The target is a sensor histidine kinase from Archangiaceae.

Target sequence (possibly a single domain): MQLHSHVRANERVLTDLNALVEEQLSLISQSLRSTHPGLEVLFHKDLDPDLGWVKLAPQDFGRALLNLINNSLYAVAEKRKQVGPGFTPEVTVSIRSEGSRVRLLIRDNGTGIPRKLHDKVFSPFFTTKPAGVGTGLGLAICHDIVVRQHRGEIRLDSVEGQYTEFLLVLPRADVKR

Starting minibinder, 66 residues: EFSEETRDALEYADQNPDTPAYKEFAKRRQELAEDWEKNGGKLSEENRAFFKRFLKEMRELYLKSR

The predicted pose of the binder on its target:
């Protein structure tokens, strides 16, 4: 287990990404009652049991995962308020091996994101949340972690009123020198 | 871009929205967003100085909370 000190937390090491995802979901489940009282969410996990090791910075990548999942929770909570008890909030995390890369998908059935805002979601300071809720930097930080730090890709697919889906694609190991 | 120190400060800020510094940031957040977009991915000198002060205050609080 690689628990890096704060000074060294950005080092990429061979990591059990499935275990990291389980850890973040556990943290969110523990806090859900206080952050979203009365909200029941179906969490679906579709993890590749034979994924193997992925070279990543566990503390930083865990933070990116928490940011994405918390956004999904906000979106389903808002839709629950809008639609009421007939709507079942759902969040799905899927991982698949893809040769030298790994695909991680985080999907929710929440409010979705209007098409006109898709190009802005990763911009610093952008948020659709009310004033005083969030810094608007969570997705910008996720982008920095995935793209700059891990040389990966992050993409949005969303339909307003229906779903939001973030796809992360990471190299399993360091890119060739 | 987002140093480890900056990420820690922002995590603390998200967990502690009742601080005076966070409230000042919240009032100005939309201006920062508009400035960033208008200037092609950069903040004006004034807004960058404001954001740096915010991050410094959040980091100081983070270190005291350790």
């Amino acid at each position: 287990m690689q628990l890096h000190s704060h000074v060294r937390a950005n080092e990429r090491v061979l990591t059990d990404l499935n275990a990291l995802v389980e850890e973040q979901l556990s943290l969110i489940s523990q806090s859900l009652r206080s952050t979203h009282p009365g909200l029941e969410v179906l969490f679906h996990k579709d993890l590749d049991p034979d994924l193997g090791w992925v070279k990543l910075a566990p503390q930083d990548f865990g933070r990116a995962l928490l940011n994405l999942i918390n956004n999904s929770l906000y979106a389903v909570a808002e839709k629950r308020k809008q639609v009421g008890p007939g709507f079942t909030p759902e969040v799905t995390v899927s991982i698949r091996s893809e040769g030298s890369r790994v695909r991680l998908l985080i999907r929710d059935n929440g409010t979705g994101i209007p098409r006109k805002l898709h190009d802005k979601v990763f911009s610093p300071f952008f948020t659709t949340k009310p004033a005083g809720v969030g810094t608007g930097l969570g997705l910008a930080i996720c982008h920095d972690i995935v793209v700059r730090q891990h040389r990966g890709e992050i993409r949005l697919d969303s339909v307003e009123g229906q779903y939001t889906e973030f796809l992360l694609v990471l190299p399993r190991a360091d890119v060739k020198r | 871009e987002f140093s480890e120190e900056t990420r820690d400060a922002l995590e603390y800020a998200d967990q502690n929205p009742d601080t005076p510094a966070y409230k000042e940031f919240a009032k100005r957040r939309q201006e920062l967003a508009e400035d960033w977009e208008k200037n092609g991915g950069k903040l004006s000198e004034e807004n960058r100085a404001f954001f740096k002060r915010f991050l410094k205050e959040m980091r100081e609080l983070y270190l005291k909370s350790r």

All structures and binding effects described here were computed predictions rather than measurements.

## Round 1: Arg7Lys/Asp8Glu/Leu10His/Leu32Thr

As far as predicted binding went, Arg7Lys/Asp8Glu/Leu10His/Leu32Thr was detrimental. In the binder's first helix, Arg7 had formed salt bridges with target Asp60 and Asp144, whereas Lys7 kept only the Asp60 bridge. Glu8 lost the bridge to target Arg63, and His10, despite hydrogen bonding to target Thr135, put a polar ring against hydrophobic Leu137 and Ile141. In the second helix, Thr32 still touched target Phe125. No single cause was isolated, and the starting design remained the parent.

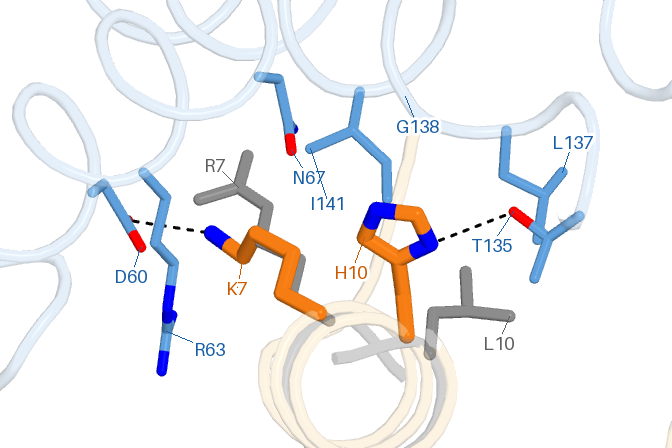
Arg7Lys/Leu10His, with old side chains in gray, new ones in orange, and target residues including Asp60, Arg63 and Leu137 in blue. In every panel, a dashed line is a polar contact in that particular model; the discussion ignores those that don't recur across predictions.

## Round 2: Glu37His/Leu43Val

Glu37His/Leu43Val probably left the binder holding the target less tightly, going by the prediction. His37, in the second helix, still touched target Lys120 but lacked the glutamate's salt bridge. In the following loop, the shorter Val43 lost leucine's contact with target Phe125. Either loss could have mattered, and neither substitution was kept.

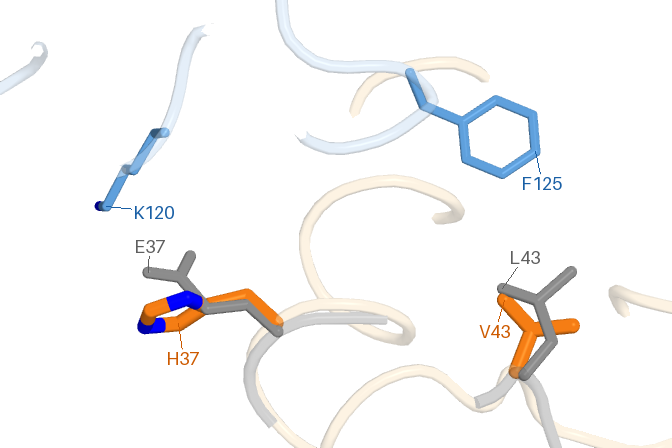
Glu37His/Leu43Val with target Lys120 and Phe125.

## Round 3: Phe2Arg/Asp8Ala

With Phe2Arg/Asp8Ala, predicted affinity fell. Near the binder's N-terminus, Phe2 had rested against target Leu137, Ala140, Ile141 and Asp144. Arginine found no lasting contact, plausibly because that patch is mostly nonpolar. Ala8 also gave up the salt bridge to target Arg63, so the cost may have been shared. The parent stayed.

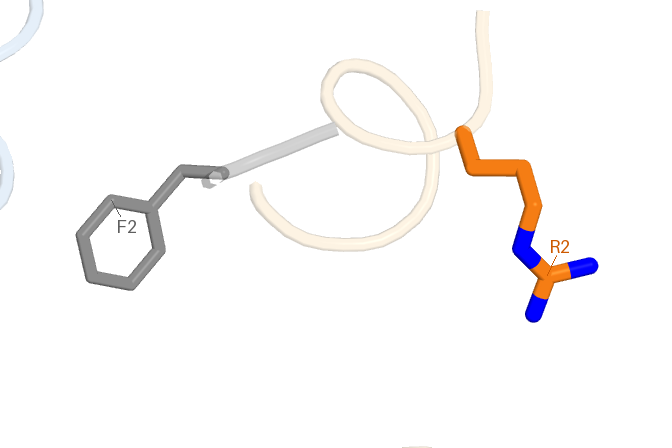
Phe2Arg, with the old binder laid onto the new pose and no target residue near enough to draw.

## Round 4: Glu1His/Arg7Asp/Ala33Glu/Leu43Met

Variant Glu1His/Arg7Asp/Ala33Glu/Leu43Met was predicted to be strongly affinity-lowering and was dropped. It gave no reliable bound structure, leaving only the old contacts to reason from. Asp7 would put a negative charge where arginine had paired with target Asp60 and Asp144, so repulsion was a reasonable suspect. However, binder Ala33 and Leu43 had both touched target Phe125, and replacing them may also have hurt.

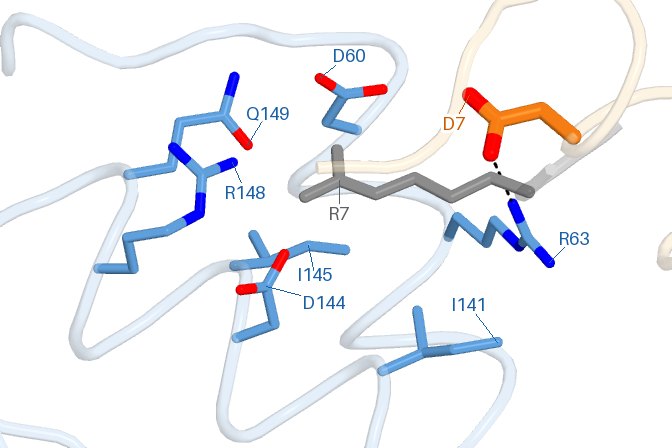
Arg7Asp with target residues including Asp60, Asp144 and Gln149.

## Round 5: Glu4Arg/Ala33Met/Trp36Met/Phe51Val

The thing to know about Glu4Arg/Ala33Met/Trp36Met/Phe51Val is that it left the predicted interaction about as strong as before. In the first helix, Arg4 gained a salt bridge to target Asp60. In the second, Met33 reached target Phe126 as well as Phe125, and Met36 preserved tryptophan's contacts. In the third, the small Val51 lost target Leu137 and only grazed Phe125. Gains and losses may have cancelled, and the parent was retained.

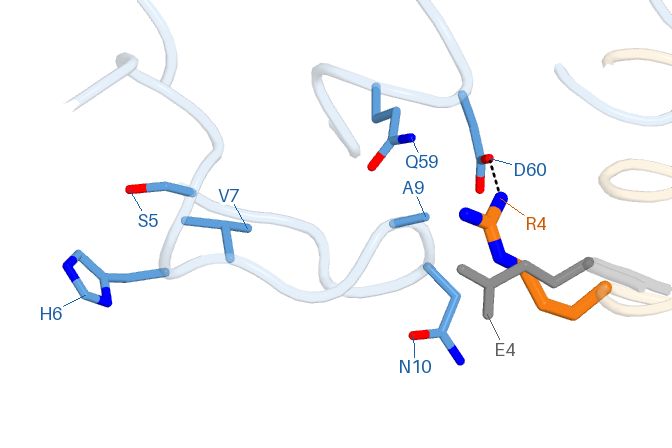
Glu4Arg with target residues including His6, Ala9 and Asp60.

## Round 6: Arg29Tyr/Leu43Ile

Following Arg29Tyr/Leu43Ile, predicted affinity decreased sharply relative to the parent, and the binder could not be placed with confidence. Its second-helix Arg29 had hydrogen bonded to the backbone of target Phe125, the residue that binder Leu43 also leaned on. A rigid ring and a differently branched side chain may have disturbed that fit. Both were discarded.

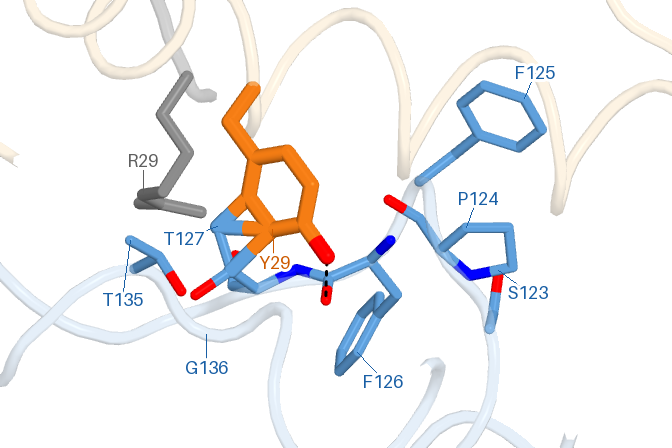
Arg29Tyr with the target loop around Phe125 and Thr127.

## Round 7: Glu4Pro

For predicted binding, Glu4Pro was roughly neutral and was not kept. Early in the binder's first helix, Glu4 had touched target His6 and Ala9, while proline made no consistent contact. That suggested these contacts contributed little.

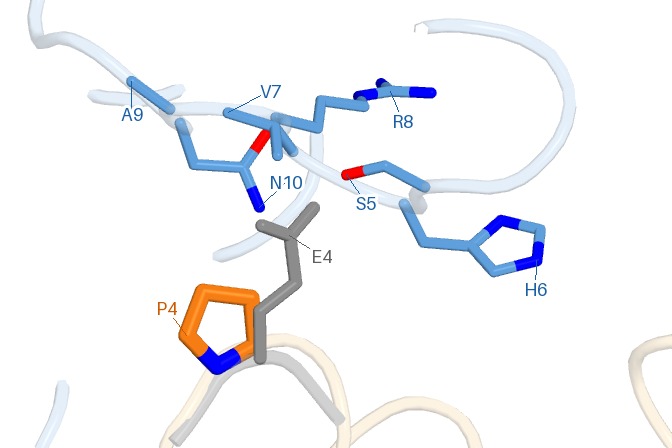
Glu4Pro with target Ser5 through Asn10.

## Round 8: Tyr62Ser

Tyr62Ser probably left the binder attached about as tightly, according to the prediction. Neither side chain at this third-helix position engaged the target steadily, which would explain why removing a large ring mattered so little. The parent was unchanged.

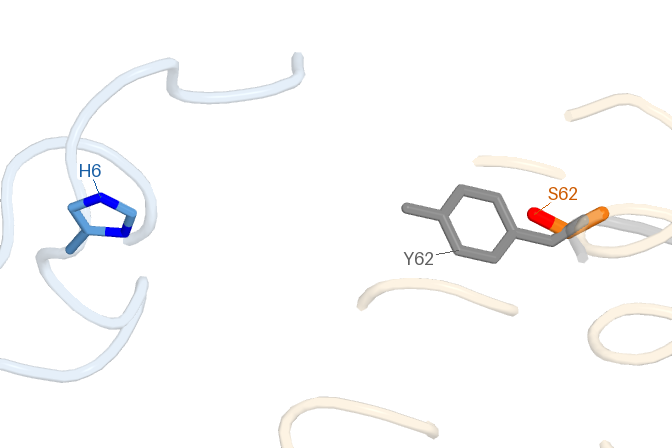
Tyr62Ser with target His6.

## Round 9: Glu1Ser

With Glu1Ser, predicted affinity rose. The binder's N-terminal glutamate had only brushed target Asp144 and Arg148, whereas serine settled against Arg148. A small, uncharged side chain may fit this mixed-charge spot better, avoiding repulsion from target Asp144. This variant became the parent.

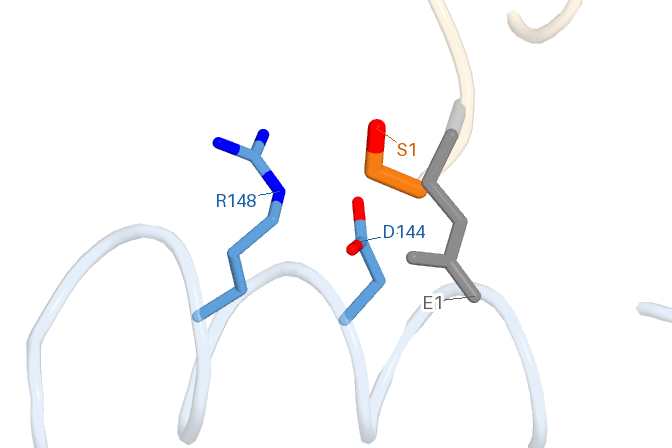
Glu1Ser with target Asp144 and Arg148.

## Round 10: Arg7Lys/Tyr22Phe

Variant Arg7Lys/Tyr22Phe was predicted to be affinity-enhancing and became the parent. Lys7 kept the salt bridge to target Asp60 but lost arginine's links to Asp144 and Gln149. In the second helix, Phe22 traded tyrosine's hydrogen bond to the target Gly134 backbone for broader packing across Gly132, Gly134 and Thr135. Binder Asp14 also gained a hydrogen bond to target Thr135.

A closer fit on that loop may have driven the gain, although neither substitution was tested alone. Lysine's presence here also showed why round 1 could not simply be blamed on it.

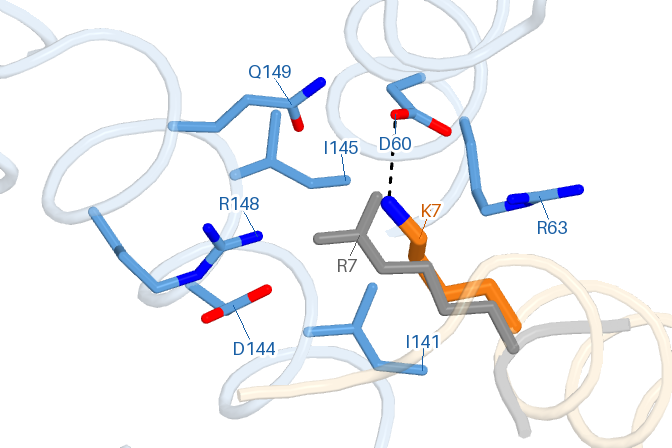
Arg7Lys with target residues including Asp60, Arg63 and Asp144.

## Round 11: Glu11Leu

The main point about Glu11Leu is that it weakened the predicted interaction. First-helix Glu11 had formed a salt bridge with target Arg63, while leucine hardly reached target Leu66 and Asn67. It apparently gave up a polar partner for little packing in return. The bridge from binder Glu37 to target Lys120 also disappeared, and the substitution was dropped.

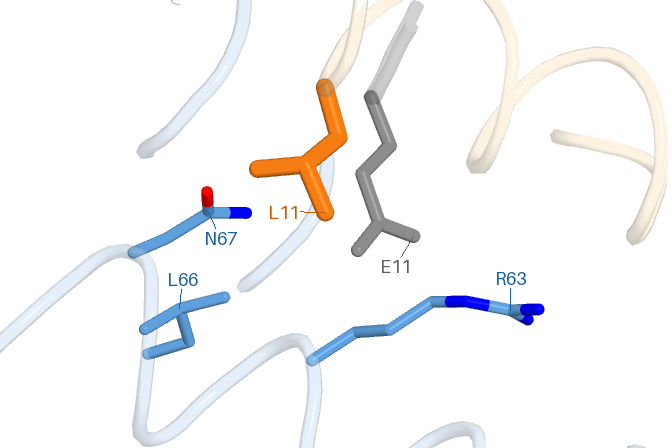
Glu11Leu with target Arg63, Leu66 and Asn67.

## Round 12: Glu11Gln/Pro17Thr/Arg29Gln/Ala33Lys

After Glu11Gln/Pro17Thr/Arg29Gln/Ala33Lys, predicted affinity increased over the parent, and all four were carried forward. Unlike leucine, Gln11 hydrogen bonded to target Arg63 while also lying against Leu66, suggesting that polarity could serve without charge. Gln29 bonded to the backbone of target Gly132 and Gly134 instead of Phe125. The long Lys33 reached both target Phe125 and Phe126, while the binder's loop residue Thr17 stayed marginal.

The credit could not be divided, but the gain came despite losing the bridge from binder Glu37 to target Lys120.

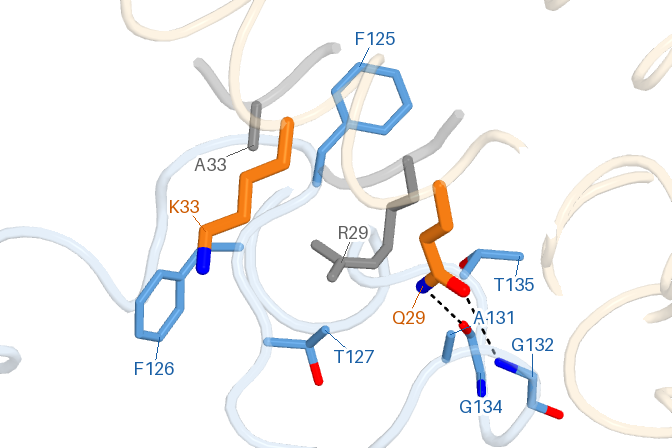
Arg29Gln/Ala33Lys with target residues including Phe125, Phe126, Gly132 and Gly134.

## Round 13: Phe2Tyr/Lys7Tyr/Gln11Glu/Gln29Ser

In terms of modelled binding, Phe2Tyr/Lys7Tyr/Gln11Glu/Gln29Ser was detrimental. Tyr2 lost contact with target Leu137, Ala140 and Ile141, perhaps because its hydroxyl suited that nonpolar patch poorly. Tyr7 hydrogen bonded to target Asp144 but forfeited the Asp60 salt bridge, and Ser29 seemed too short to reach the target backbone. Glu11 restored its bridge to target Arg63, evidently without compensating. The parent stayed.

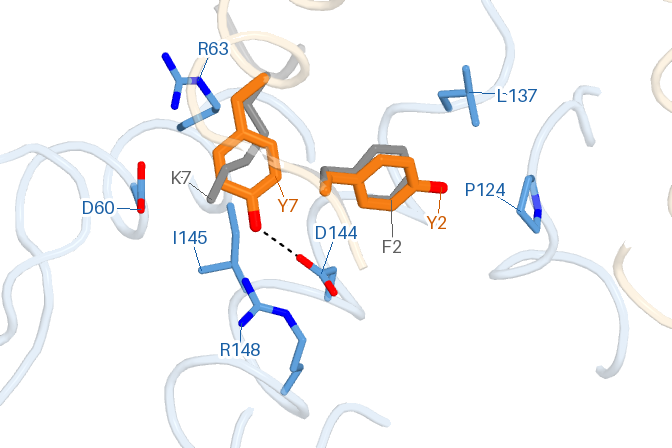
Phe2Tyr/Lys7Tyr with target residues including Asp60, Leu137 and Asp144.

## Round 14: Leu43Glu

Leu43Glu was expected to leave the binder holding on far less tightly, and was discarded. The loop leucine had sat against target Phe125, which glutamate scarcely touched. Because it came alone, this substitution gave direct evidence that position 43 mattered, most likely because a carboxylate is a poor replacement for hydrophobic cover on an aromatic ring.

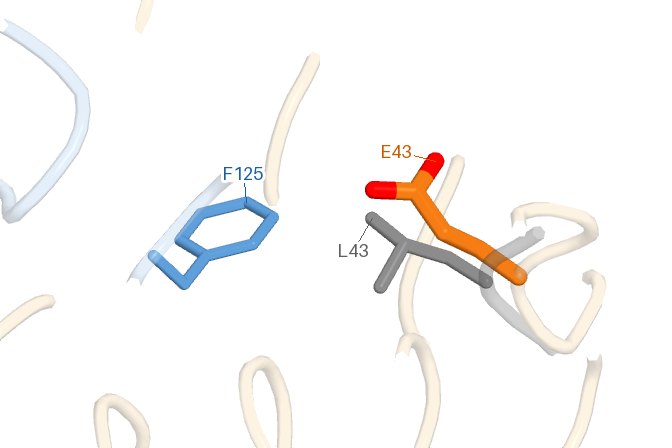
Leu43Glu with target Phe125.

## Round 15: Arg66Gln

With Arg66Gln, computed affinity stayed about where it was. The binder's C-terminal residue had no persistent target contact in either form, so its charge appeared unimportant. The parent kept arginine.

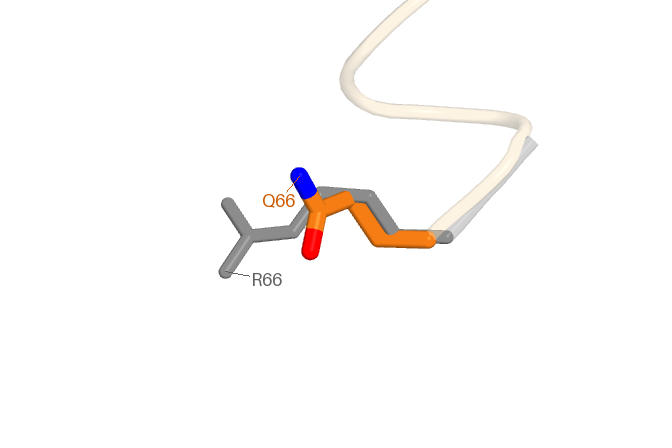
Arg66Gln, with no target residue close enough to draw.

## Round 16: Thr17Tyr

Variant Thr17Tyr came out as affinity-lowering in the prediction and was not kept. Threonine had only skimmed target Gly132 and Val133, while tyrosine lay against Val133 and Gly134 and hydrogen bonded to the latter's backbone. Elsewhere, binder Glu4 left target Asn10 and bridged to Arg63, and binder Gln11 lost its packing against that arginine. These contacts did not clearly explain the decline.

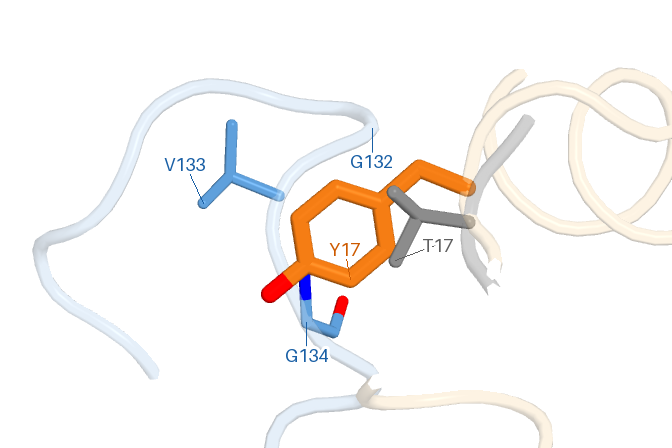
Thr17Tyr with target Gly132, Val133 and Gly134.

## Round 17: Asp14Thr/Lys33Met

What mattered about Asp14Thr/Lys33Met was that it greatly weakened the predicted interaction, so the parent stood. First-helix Asp14 had nestled against target Thr135, hydrogen bonding to its backbone and side chain, whereas Thr14 kept only the side-chain bond. Binder Ser1 and Phe2 also lost some packing. Met33 preserved the contacts with target Phe125 and Phe126 and had appeared in the neutral round 5, making Asp14Thr the likelier cause, though an unproven one.

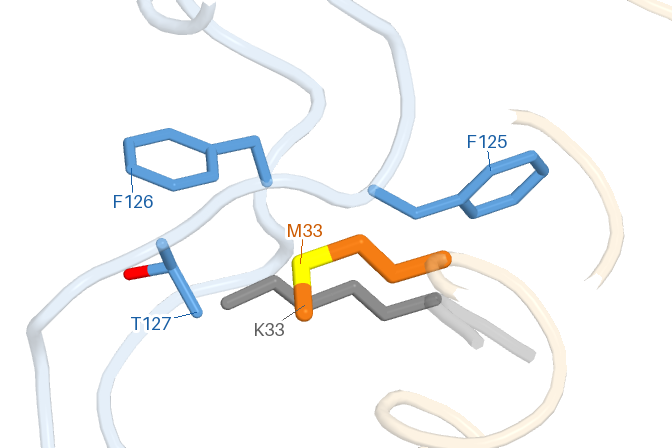
Lys33Met with target Phe125, Phe126 and Thr127.

## The final design and what the target wants

The best design came from round 12 and was predicted to bind far better than the start. It carried Glu1Ser/Arg7Lys/Glu11Gln/Pro17Thr/Tyr22Phe/Arg29Gln/Ala33Lys.

Final sequence: SFSEETKDALQYADQNTDTPAFKEFAKRQQELKEDWEKNGGKLSEENRAFFKRFLKEMRELYLKSR

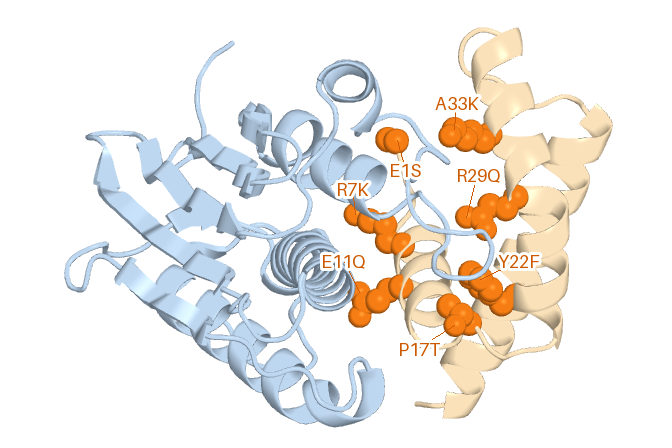
The final complex, with the target in pale blue, the binder in pale orange and side chains that differ from the start as orange spheres.

Along the target's helices, the predictions favor hydrophobic binder residues, Phe2 and Leu10, against Ile141 and nearby Leu137. Beside them, they favor a small, uncharged residue at binder position 1, a positive charge at 7 for target Asp60, and polar partners at 8 and 11 for target Arg63.

On the target loop from Gly132 to Thr135, they favor hydrogen bonds from binder Asp14 and Gln29, with aromatic packing from Phe22. Around target Phe125, they favor hydrophobic cover from binder Leu32, Trp36, Phe51 and especially Leu43, plus a long side chain such as lysine at 33.

The clearest things to avoid in the binder, each tested alone, are glutamate at 43, leucine at 11 and tyrosine at 17. Combined substitutions argue more tentatively against replacing Phe2 or Asp14, losing the positive charge at 7, putting serine or tyrosine at 29, or making even conservative changes to Leu43.